Binding the P89 loop and neighbouring helices of MmeI

The surface covered by the binder is a loop of proline and leucine residues, flanked by helices bearing arginine, lysine, histidine and glutamate. It belongs to the type IIL restriction-modification enzyme MmeI from Limosilactobacillus, and the sequence used may be a single domain. The binder is a helical minibinder of 88 residues. All structures here are computed, as is every verdict on whether binding rises, falls or holds.

Target sequence: IASDALLVLPNANLFIFGLLNSSVHNSWMRTVCGRLKSDYRYSSSIYSNLPWPDNITDEQRHKVESTAKEIIDARKLYPNASLADLYNPLTMPIELRKAHNKNDKVILKLYGLKPSTMEHDIVKNLFTRYHKMMSK

Starting binder: QSEEEEEFASGLVRFLSSAGYGGEDMSTQDILENLENEDFRKMVKKELRKAIKALEKQLKESSSDEDREVLEEEIAMYRNLLAFVERQ

This is the structural model for those sequences.
């Protein structure tokens, strides 16, 4: 039903949703939170400055929007489950795992990274991009 | 070795946070320090074994090759984390 679809769409920007719910974003947040605790010069504004992939094409944008929608649709299969239950390793449904795996691979490709890229190398890539952003 | 330890610690942060243990700011350094504690190691191993068992049940009940591949990859990841904790 069209009205139900409108009610369950997160914000107007599925692309942002896919990026923020990706392993890339989570790797950044984990790393930045650690740096905030140990470095007084790293303010909360750093976590809001996730480095963006360059030159996103319309095709790439639509692909992310598609995988982001799959995450939302997978969550909807379990309307009575809490987010904590959906993301608990013991109870996470296969549909949600698959949707996240697809989205993660699509986002990694936007950064020029392989699906098998380890978190350490993801973080290296993001800091390289962050430093370019800050140096003008 | 230090980079390898941080990679496993990051995986443990993700695992424990999603299992409900890391509602606070838990860092990779916090994990590495806590792994020196025998009771913490026992708890982490127990939770990893429970997650692996739950995934193995889903794998056995799976009806598609795609689903099985996803589940097998996740099981392998948790087994690697478990082996890391067992070496501590």
């Amino acid at each position: 039903i069209a009205s139900d679809a409108l009610l369950v769409l997160p914000n107007a920007n599925l692309f942002i949703f896919g990026l923020l719910n990706s392993s890339v974003h989570n790797s950044w947040m984990r790393t930045v939170c650690g740096r905030l605790k140990s470095d007084y010069r790293y303010s909360s504004s750093i976590y809001s400055n996730l480095p963006w992939p360059d030159n996103i094409t319309d095709e790439q944008r639509h692909k992310v929007e598609s995988t982001a929608k799959e995450i939302i649709d997978a969550r909807k299969l379990y309307p009575n489950a809490s987010l904590a239950d959906l993301y608990n390793p013991l109870t996470m449904p296969i549909e949600l795992r698959k949707a996240h795996n697809k989205n993660d691979k699509v986002i990694l490709k936007l950064y020029g990274l392989k699906p098998s890229t380890m978190e350490h190398d993801i973080v290296k890539n993001l800091f390289t991009r962050y430093h370019k952003m800050m140096s003008k | 070795q230090s980079e390898e330890e941080e990679e496993f610690a990051s995986g443990l942060v993700r695992f424990l946070s999603s299992a409900g243990y890391g509602g606070e700011d838990m860092s990779t350094q916090d994990i590495l320090e806590n792994l020196e504690n025998e009771d913490f190691r026992k708890m982490v191993k127990k939770e990893l074994r429970k997650a692996i068992k739950a995934l193995e049940k889903q794998l056995k009940e799976s009806s598609s090759d795609e689903d099985r591949e996803v589940l097998e990859e996740e099981i392998a990841m948790y087994r690697n984390l478990l082996a890391f904790v067992e070496r501590q």

Each round makes substitutions in the working design, the best binder so far, and is judged against it. Substituted residues are always the binder's, and their contact partners are the target's.

The first round makes S10R and R14E in helix 1. S10 hydrogen-bonds to target R30 and E119, while R14 lies against R30 and forms a salt bridge with E119. The model says the pair likely diminishes binding greatly, and it gives no reliable pose. Arginine at 10 probably repels R30, and glutamate at 14 may repel E119, but their effects cannot be separated.

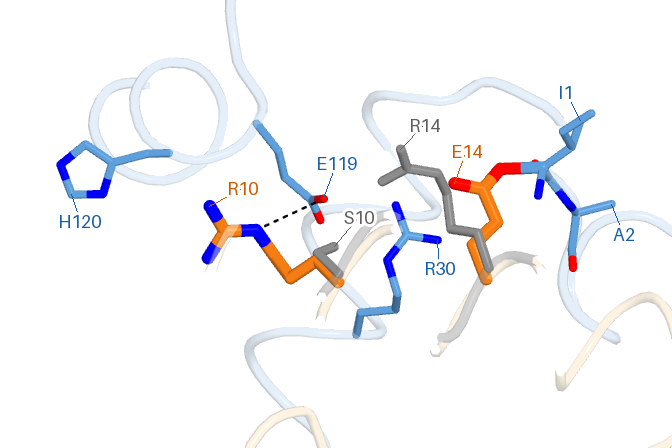
S10R and R14E near target R30, E119 and H120, with old side chains gray, new ones orange and target residues blue. These views use one predicted model apiece and draw its polar contacts as dashes; some don't hold up in repeat predictions, and the text doesn't count them.

Next come F15S in helix 1 and L55F in helix 3. F15 rests on target P89, and L55 grazes R97. The predicted result is a heavy loss, with no dependable placement of the binder. Serine would give up the nonpolar cover on the proline, although the bulkier residue at 55 could also be responsible.

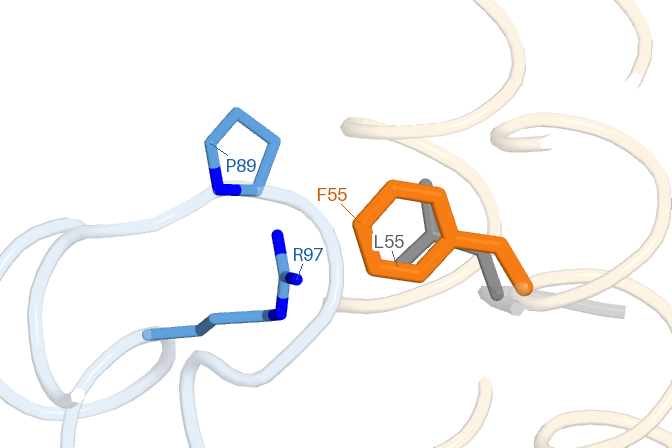
L55F laid onto the earlier pose, with target P89 and R97.

E7D shortens an acid in helix 1 that lies against target M118 and E119 and hydrogen-bonds to the backbone of E119 and H120. Engineered into the working design, it is predicted to tighten binding greatly and is kept. D7 sits against E119 and H120 and hydrogen-bonds to both the backbone and the side chain of H120. The shorter reach seems to position the carboxylate well for this histidine.

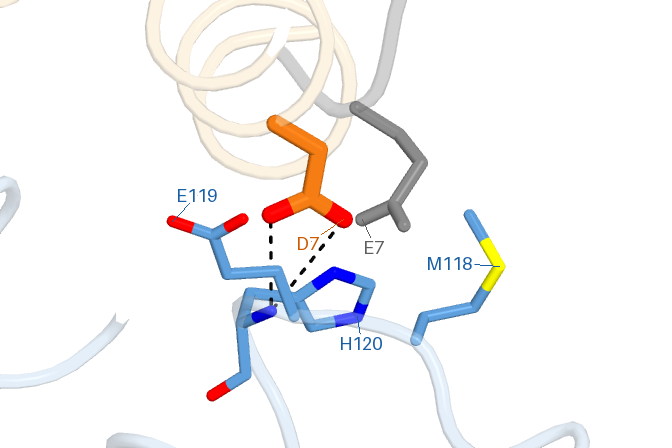
E7D with target M118, E119 and H120.

R14Q and S18L follow, both in helix 1. R14 presses on target R30, which shares its charge, and S18 touches P89. Together they increase the computed affinity, and both are carried forward. Q14 hydrogen-bonds to R30, and L18 lies against Y87 as well as P89. Relief of charge repulsion and better nonpolar cover are both plausible contributors.

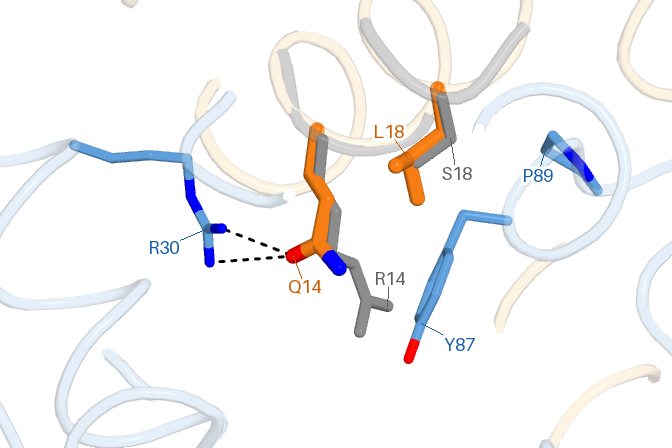
S18L and R14Q with target R30, Y87 and P89.

In helix 4, E74K and Y78T replace a salt bridge to target R97 and a light touch on P89. According to the model, binding likely falls sharply, and the pose becomes uncertain. A lysine facing R97 would turn attraction into repulsion, though losing the tyrosine ring may matter too.

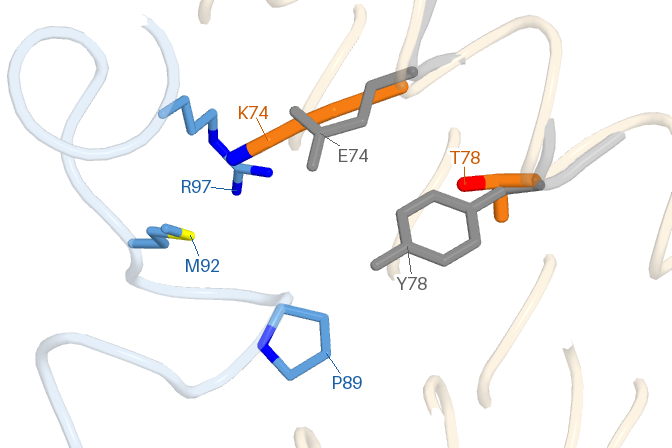
E74K and Y78T laid onto the earlier pose, with target P89, M92 and R97.

A54V enlarges a helix 3 residue that sits against target L90. The prediction for this variant is a large loss relative to the working design. No trustworthy complex emerges, which suggests that the fit against L90 leaves too little room for a branched side chain.

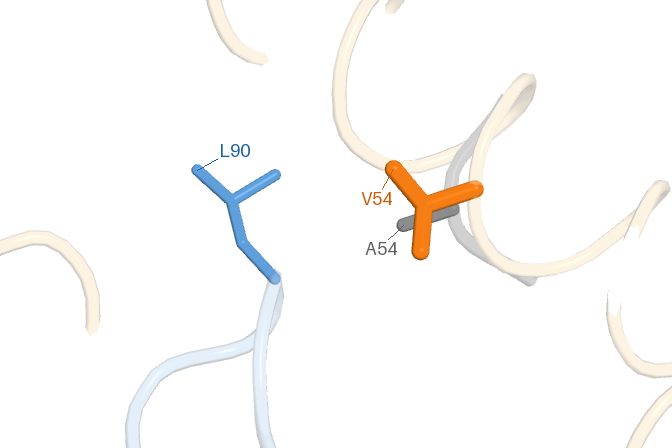
A54V laid onto the earlier pose, with target L90.

The next round combines D67G, L71I and E74R in helix 4. D67 and L71 contact target I94, while D67 and E74 form salt bridges with K98 and R97 respectively. The combination is predicted to loosen binding. The binder takes a different pose, with G67 only brushing the target, I71 against the target's Y78, and R74 hydrogen-bonded to the M92 backbone near the like charge of R97. Losing both salt bridges may explain the shift.

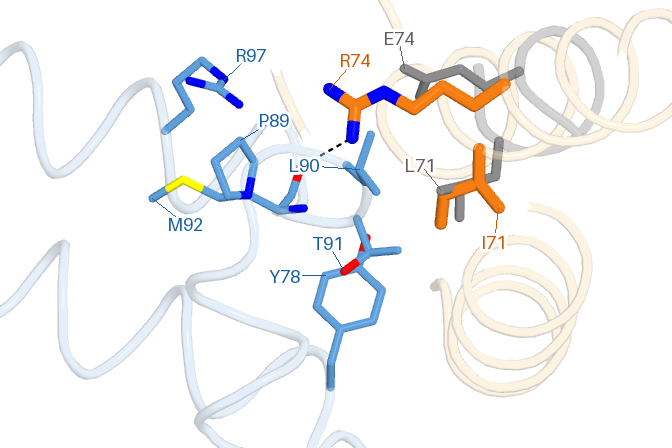
E74R and L71I with target Y78, M92 and R97, the old binder laid onto the new pose.

S27T changes a loop residue that grazes target G34 and K37, and K50R changes a helix 3 residue resting on L90. The pair raises the modelled affinity and joins the working design. T27 now sits firmly against G34 and K37, and R50 keeps the L90 contact, although binder S10 loses a backbone hydrogen bond to R30. Threonine's extra methyl group may improve the fit, but neither substitution is tested alone.

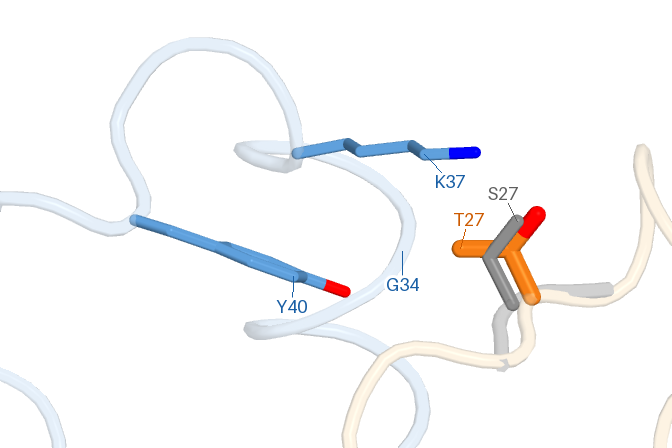
S27T with target G34, K37 and Y40.

D67A removes the acid that lies on target I94 and pairs with K98. The model indicates that this likely weakens binding severely, and it cannot place the binder with confidence. In this design, the salt bridge to K98 appears to be an important anchor.

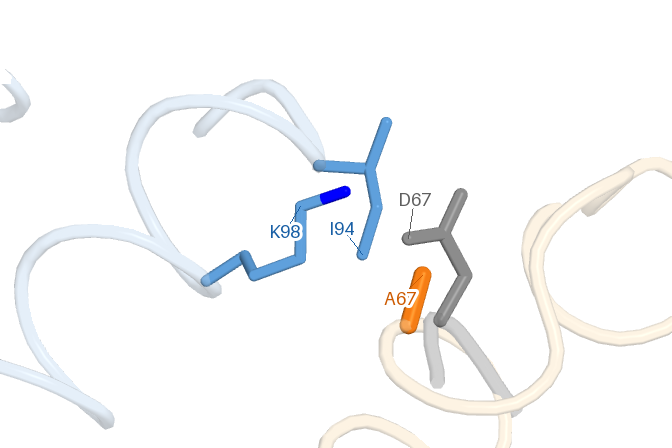
D67A laid onto the earlier pose, with target I94 and K98.

R50W and V70A come next. R50 rests on target L90, and V70 in helix 4 contacts R97, K98 and N101. The computed result is a steep loss, without a credible pose. Tryptophan may crowd L90, alanine may leave a gap against the target helix, or both.

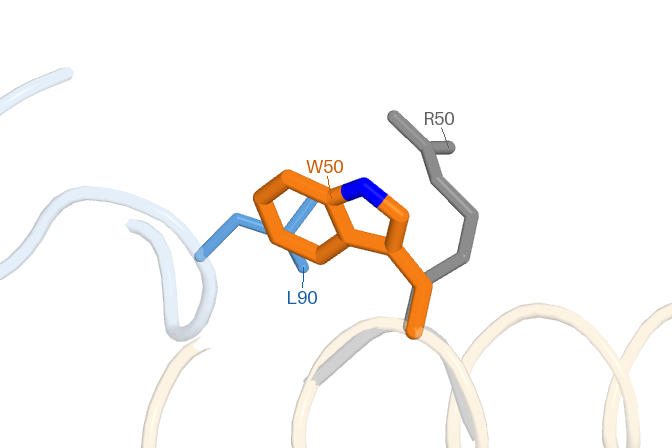
R50W laid onto the earlier pose, with target L90.

D67A returns alongside L32F in helix 2 and S64D in the loop before helix 4. D67 still contacts target I94 and pairs with K98, whereas L32 and S64 have no steady partners. This set is predicted to tighten binding, and all three are kept. D64 forms a salt bridge with K98, and A67 lies against I94 and K98. F32 makes no lasting target contact, and binder E3 loses a hydrogen bond to H120. Since D67A fares badly alone, D64 probably compensates by supplying the acid from another position, though an indirect effect of F32 cannot be excluded.

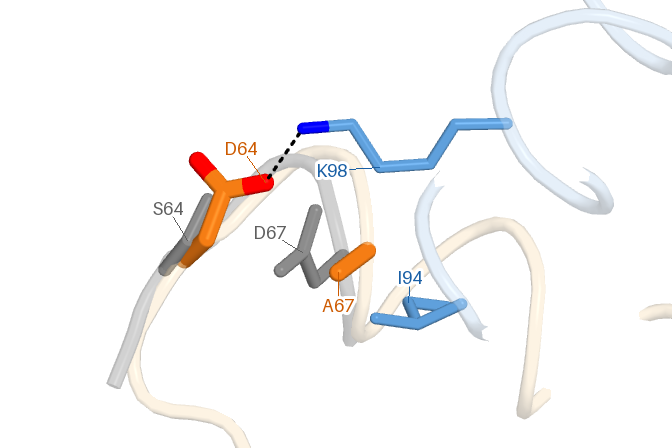
D67A and S64D with target I94 and K98.

A19S adds a hydroxyl to a helix 1 residue that only skims target N88 and P89. It leaves the predicted affinity about the same and is not adopted. Serine skims the same residues, so the position seems too peripheral for this small change to matter.

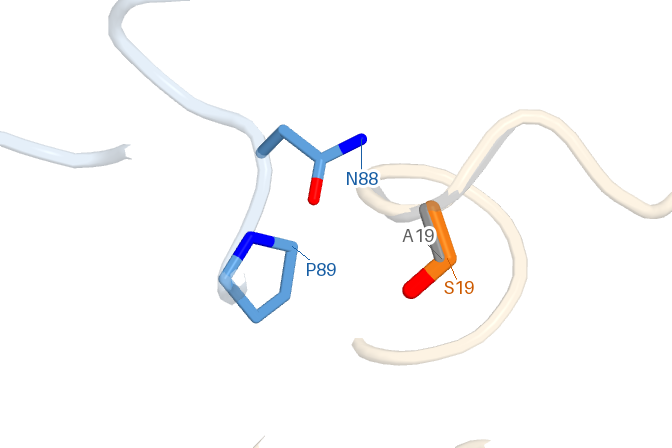
A19S with target N88 and P89.

L18G and A67I alter residues resting on target P89 and on I94 and K98, respectively. From what the model says, they likely reduce binding by a wide margin. G18 only brushes the loop, and I67 keeps I94 but not K98. Binder A19 settles onto P89, while A54 leaves L90 and Q58 loses its hydrogen bond to the M92 backbone. Lost cover at 18 or added bulk at 67 may unseat the binder.

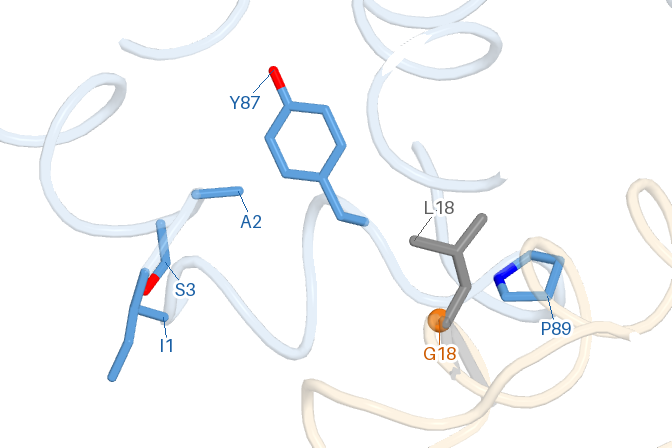
L18G with target I1, S3, Y87 and P89.

S17N and L55M follow. S17, in helix 1, lightly touches target I1 and S3, and L55 now rests on R97. The prediction is parity, so the working design stands. N17 has no steady partner and M55 keeps the R97 contact, suggesting that methionine can stand in for leucine. Added contacts, from binder L18 to target Y87 and binder Y78 to target P89, bring no evident gain.

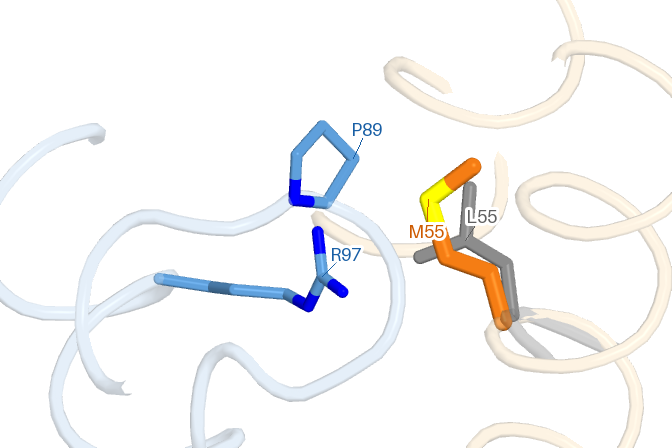
L55M with target P89 and R97.

F15E puts an acid in place of the ring that covers target P89. In the working design, it is predicted to loosen binding drastically, leaving no reliable pose. Proline offers a nonpolar face and no countercharge, so this result, consistent with the F15S variant, points to a need for hydrophobic cover.

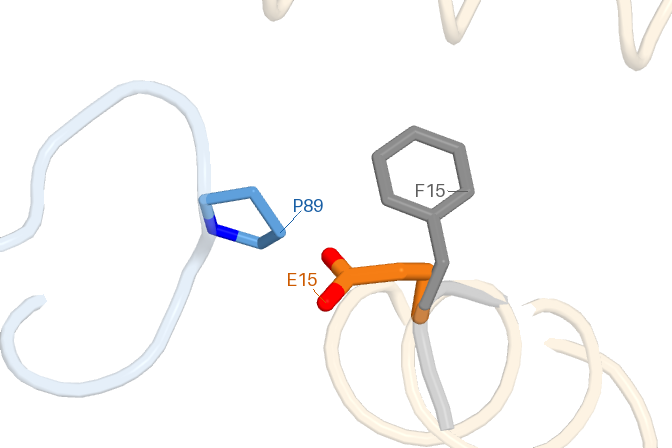
F15E laid onto the earlier pose, with target P89.

D7K reverses the charge of the residue that hydrogen-bonds to target H120 and sits close to E119. The change greatly decreases the computed affinity. K7 still touches H120 and gains a salt bridge to D121, and binder E66 gains one to K102. However, the hydrogen bonds from position 7 disappear, and binder S10, V13 and Q14 lose their contacts with R30. The new ion pairs apparently cannot make up for loosening helix 1.

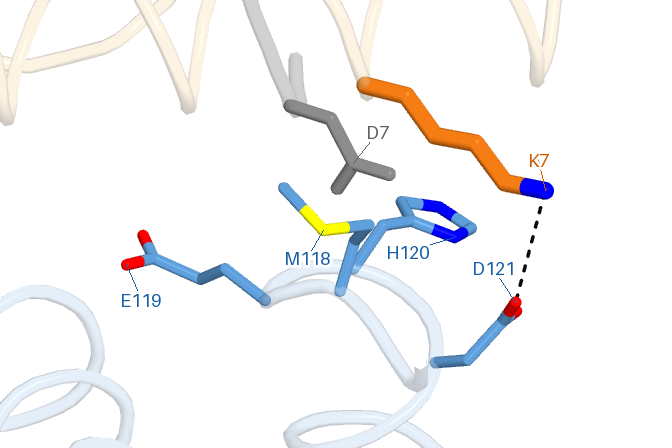
D7K with target M118, E119, H120 and D121.

A54M and E66D change residues lying against target L90 and K98, in helices 3 and 4 respectively. The model gives a probable large drop in binding and no settled pose. Crowding at 54 would agree with the A54V result, but the shorter acid at 66 may contribute.

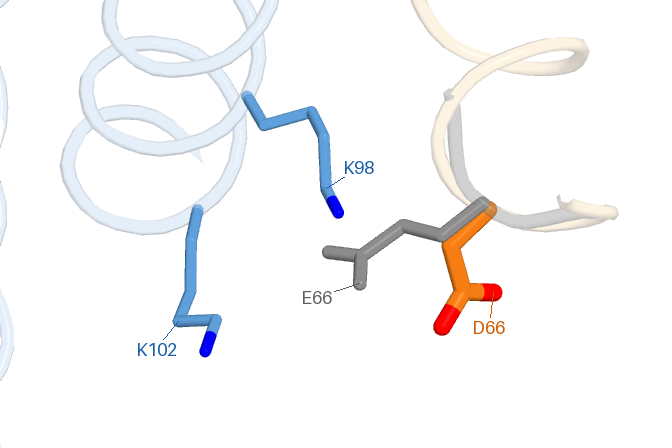
E66D laid onto the earlier pose, with target K98 and K102.

L18T is combined with the loop substitutions D25N and D64S. L18 covers target P89, D25 grazes K37, and D64 pairs with K98. The predicted outcome is far below the working design, with the binder's position unresolved. Reduced cover on P89 and the lost K98 salt bridge are both reasonable explanations.

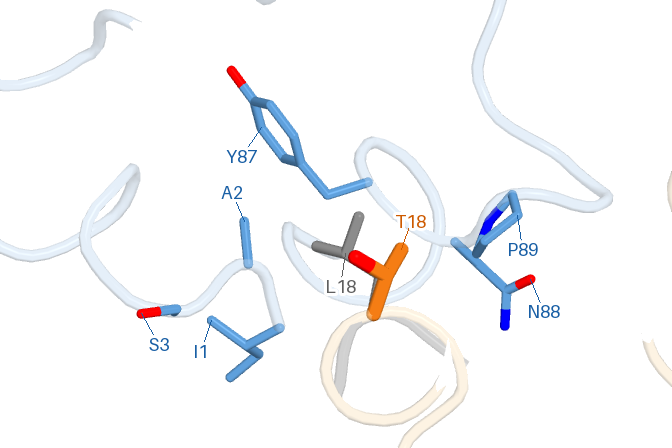
L18T laid onto the earlier pose, with target Y87, N88 and P89.

S17A, D64P and E73K are made together. S17 skims target I1 and S3, D64 pairs with K98, and E73 in helix 4 hydrogen-bonds to N101 and pairs with K105. The set is expected to loosen binding greatly and yields no dependable pose. It removes the acids from both salt bridges and puts a lysine opposite K105, which probably spoils the charge match.

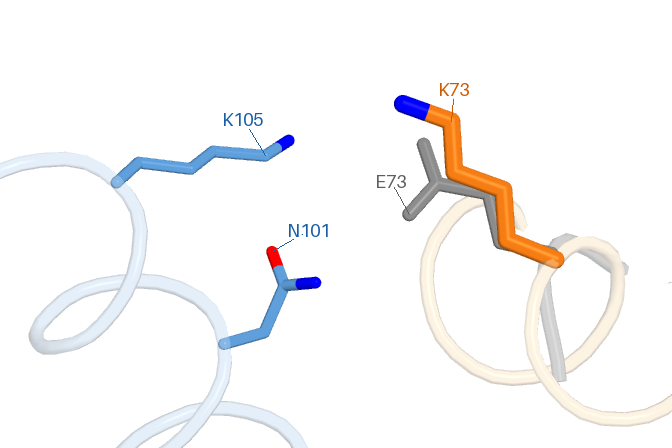
E73K laid onto the earlier pose, with target N101 and K105.

The best design overall carries E7D, R14Q, S18L, S27T, L32F, K50R, S64D and D67A. It is predicted to bind far better than the starting binder, with a confidently modelled interface.

Final binder: QSEEEEDFASGLVQFLSLAGYGGEDMTTQDIFENLENEDFRKMVKKELRRAIKALEKQLKESSDDEAREVLEEEIAMYRNLLAFVERQ

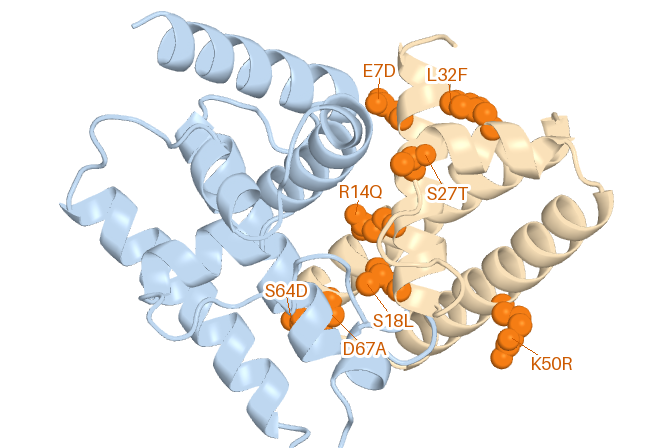
The final complex, with the target pale blue, the binder pale orange and side chains that differ from the start as orange spheres.

The predictions favor close nonpolar cover on the target's P89 and L90. Binder F15 and L18 supply it at the proline, while L90 appears to need a small residue at 54, with R50 alongside. Toward H120 they favor aspartate at binder position 7 over glutamate or lysine. Toward R30 they favor neutral hydrogen-bonding residues such as S10 and Q14, and T27 suits the edge at G34, although these preferences come from combined substitutions.

Along the target's basic helix, the predictions favor acids: binder E74 for R97, E73 for K105, and an aspartate for K98, at 67 or, in the best design, at 64. Binder A67, V70 and L71 provide the nonpolar contact between them. The changes to avoid are extra bulk at 54, polar or charged replacements for F15, positive charge at 7 or facing the basic helix, and removing the aspartate paired with K98 without supplying another.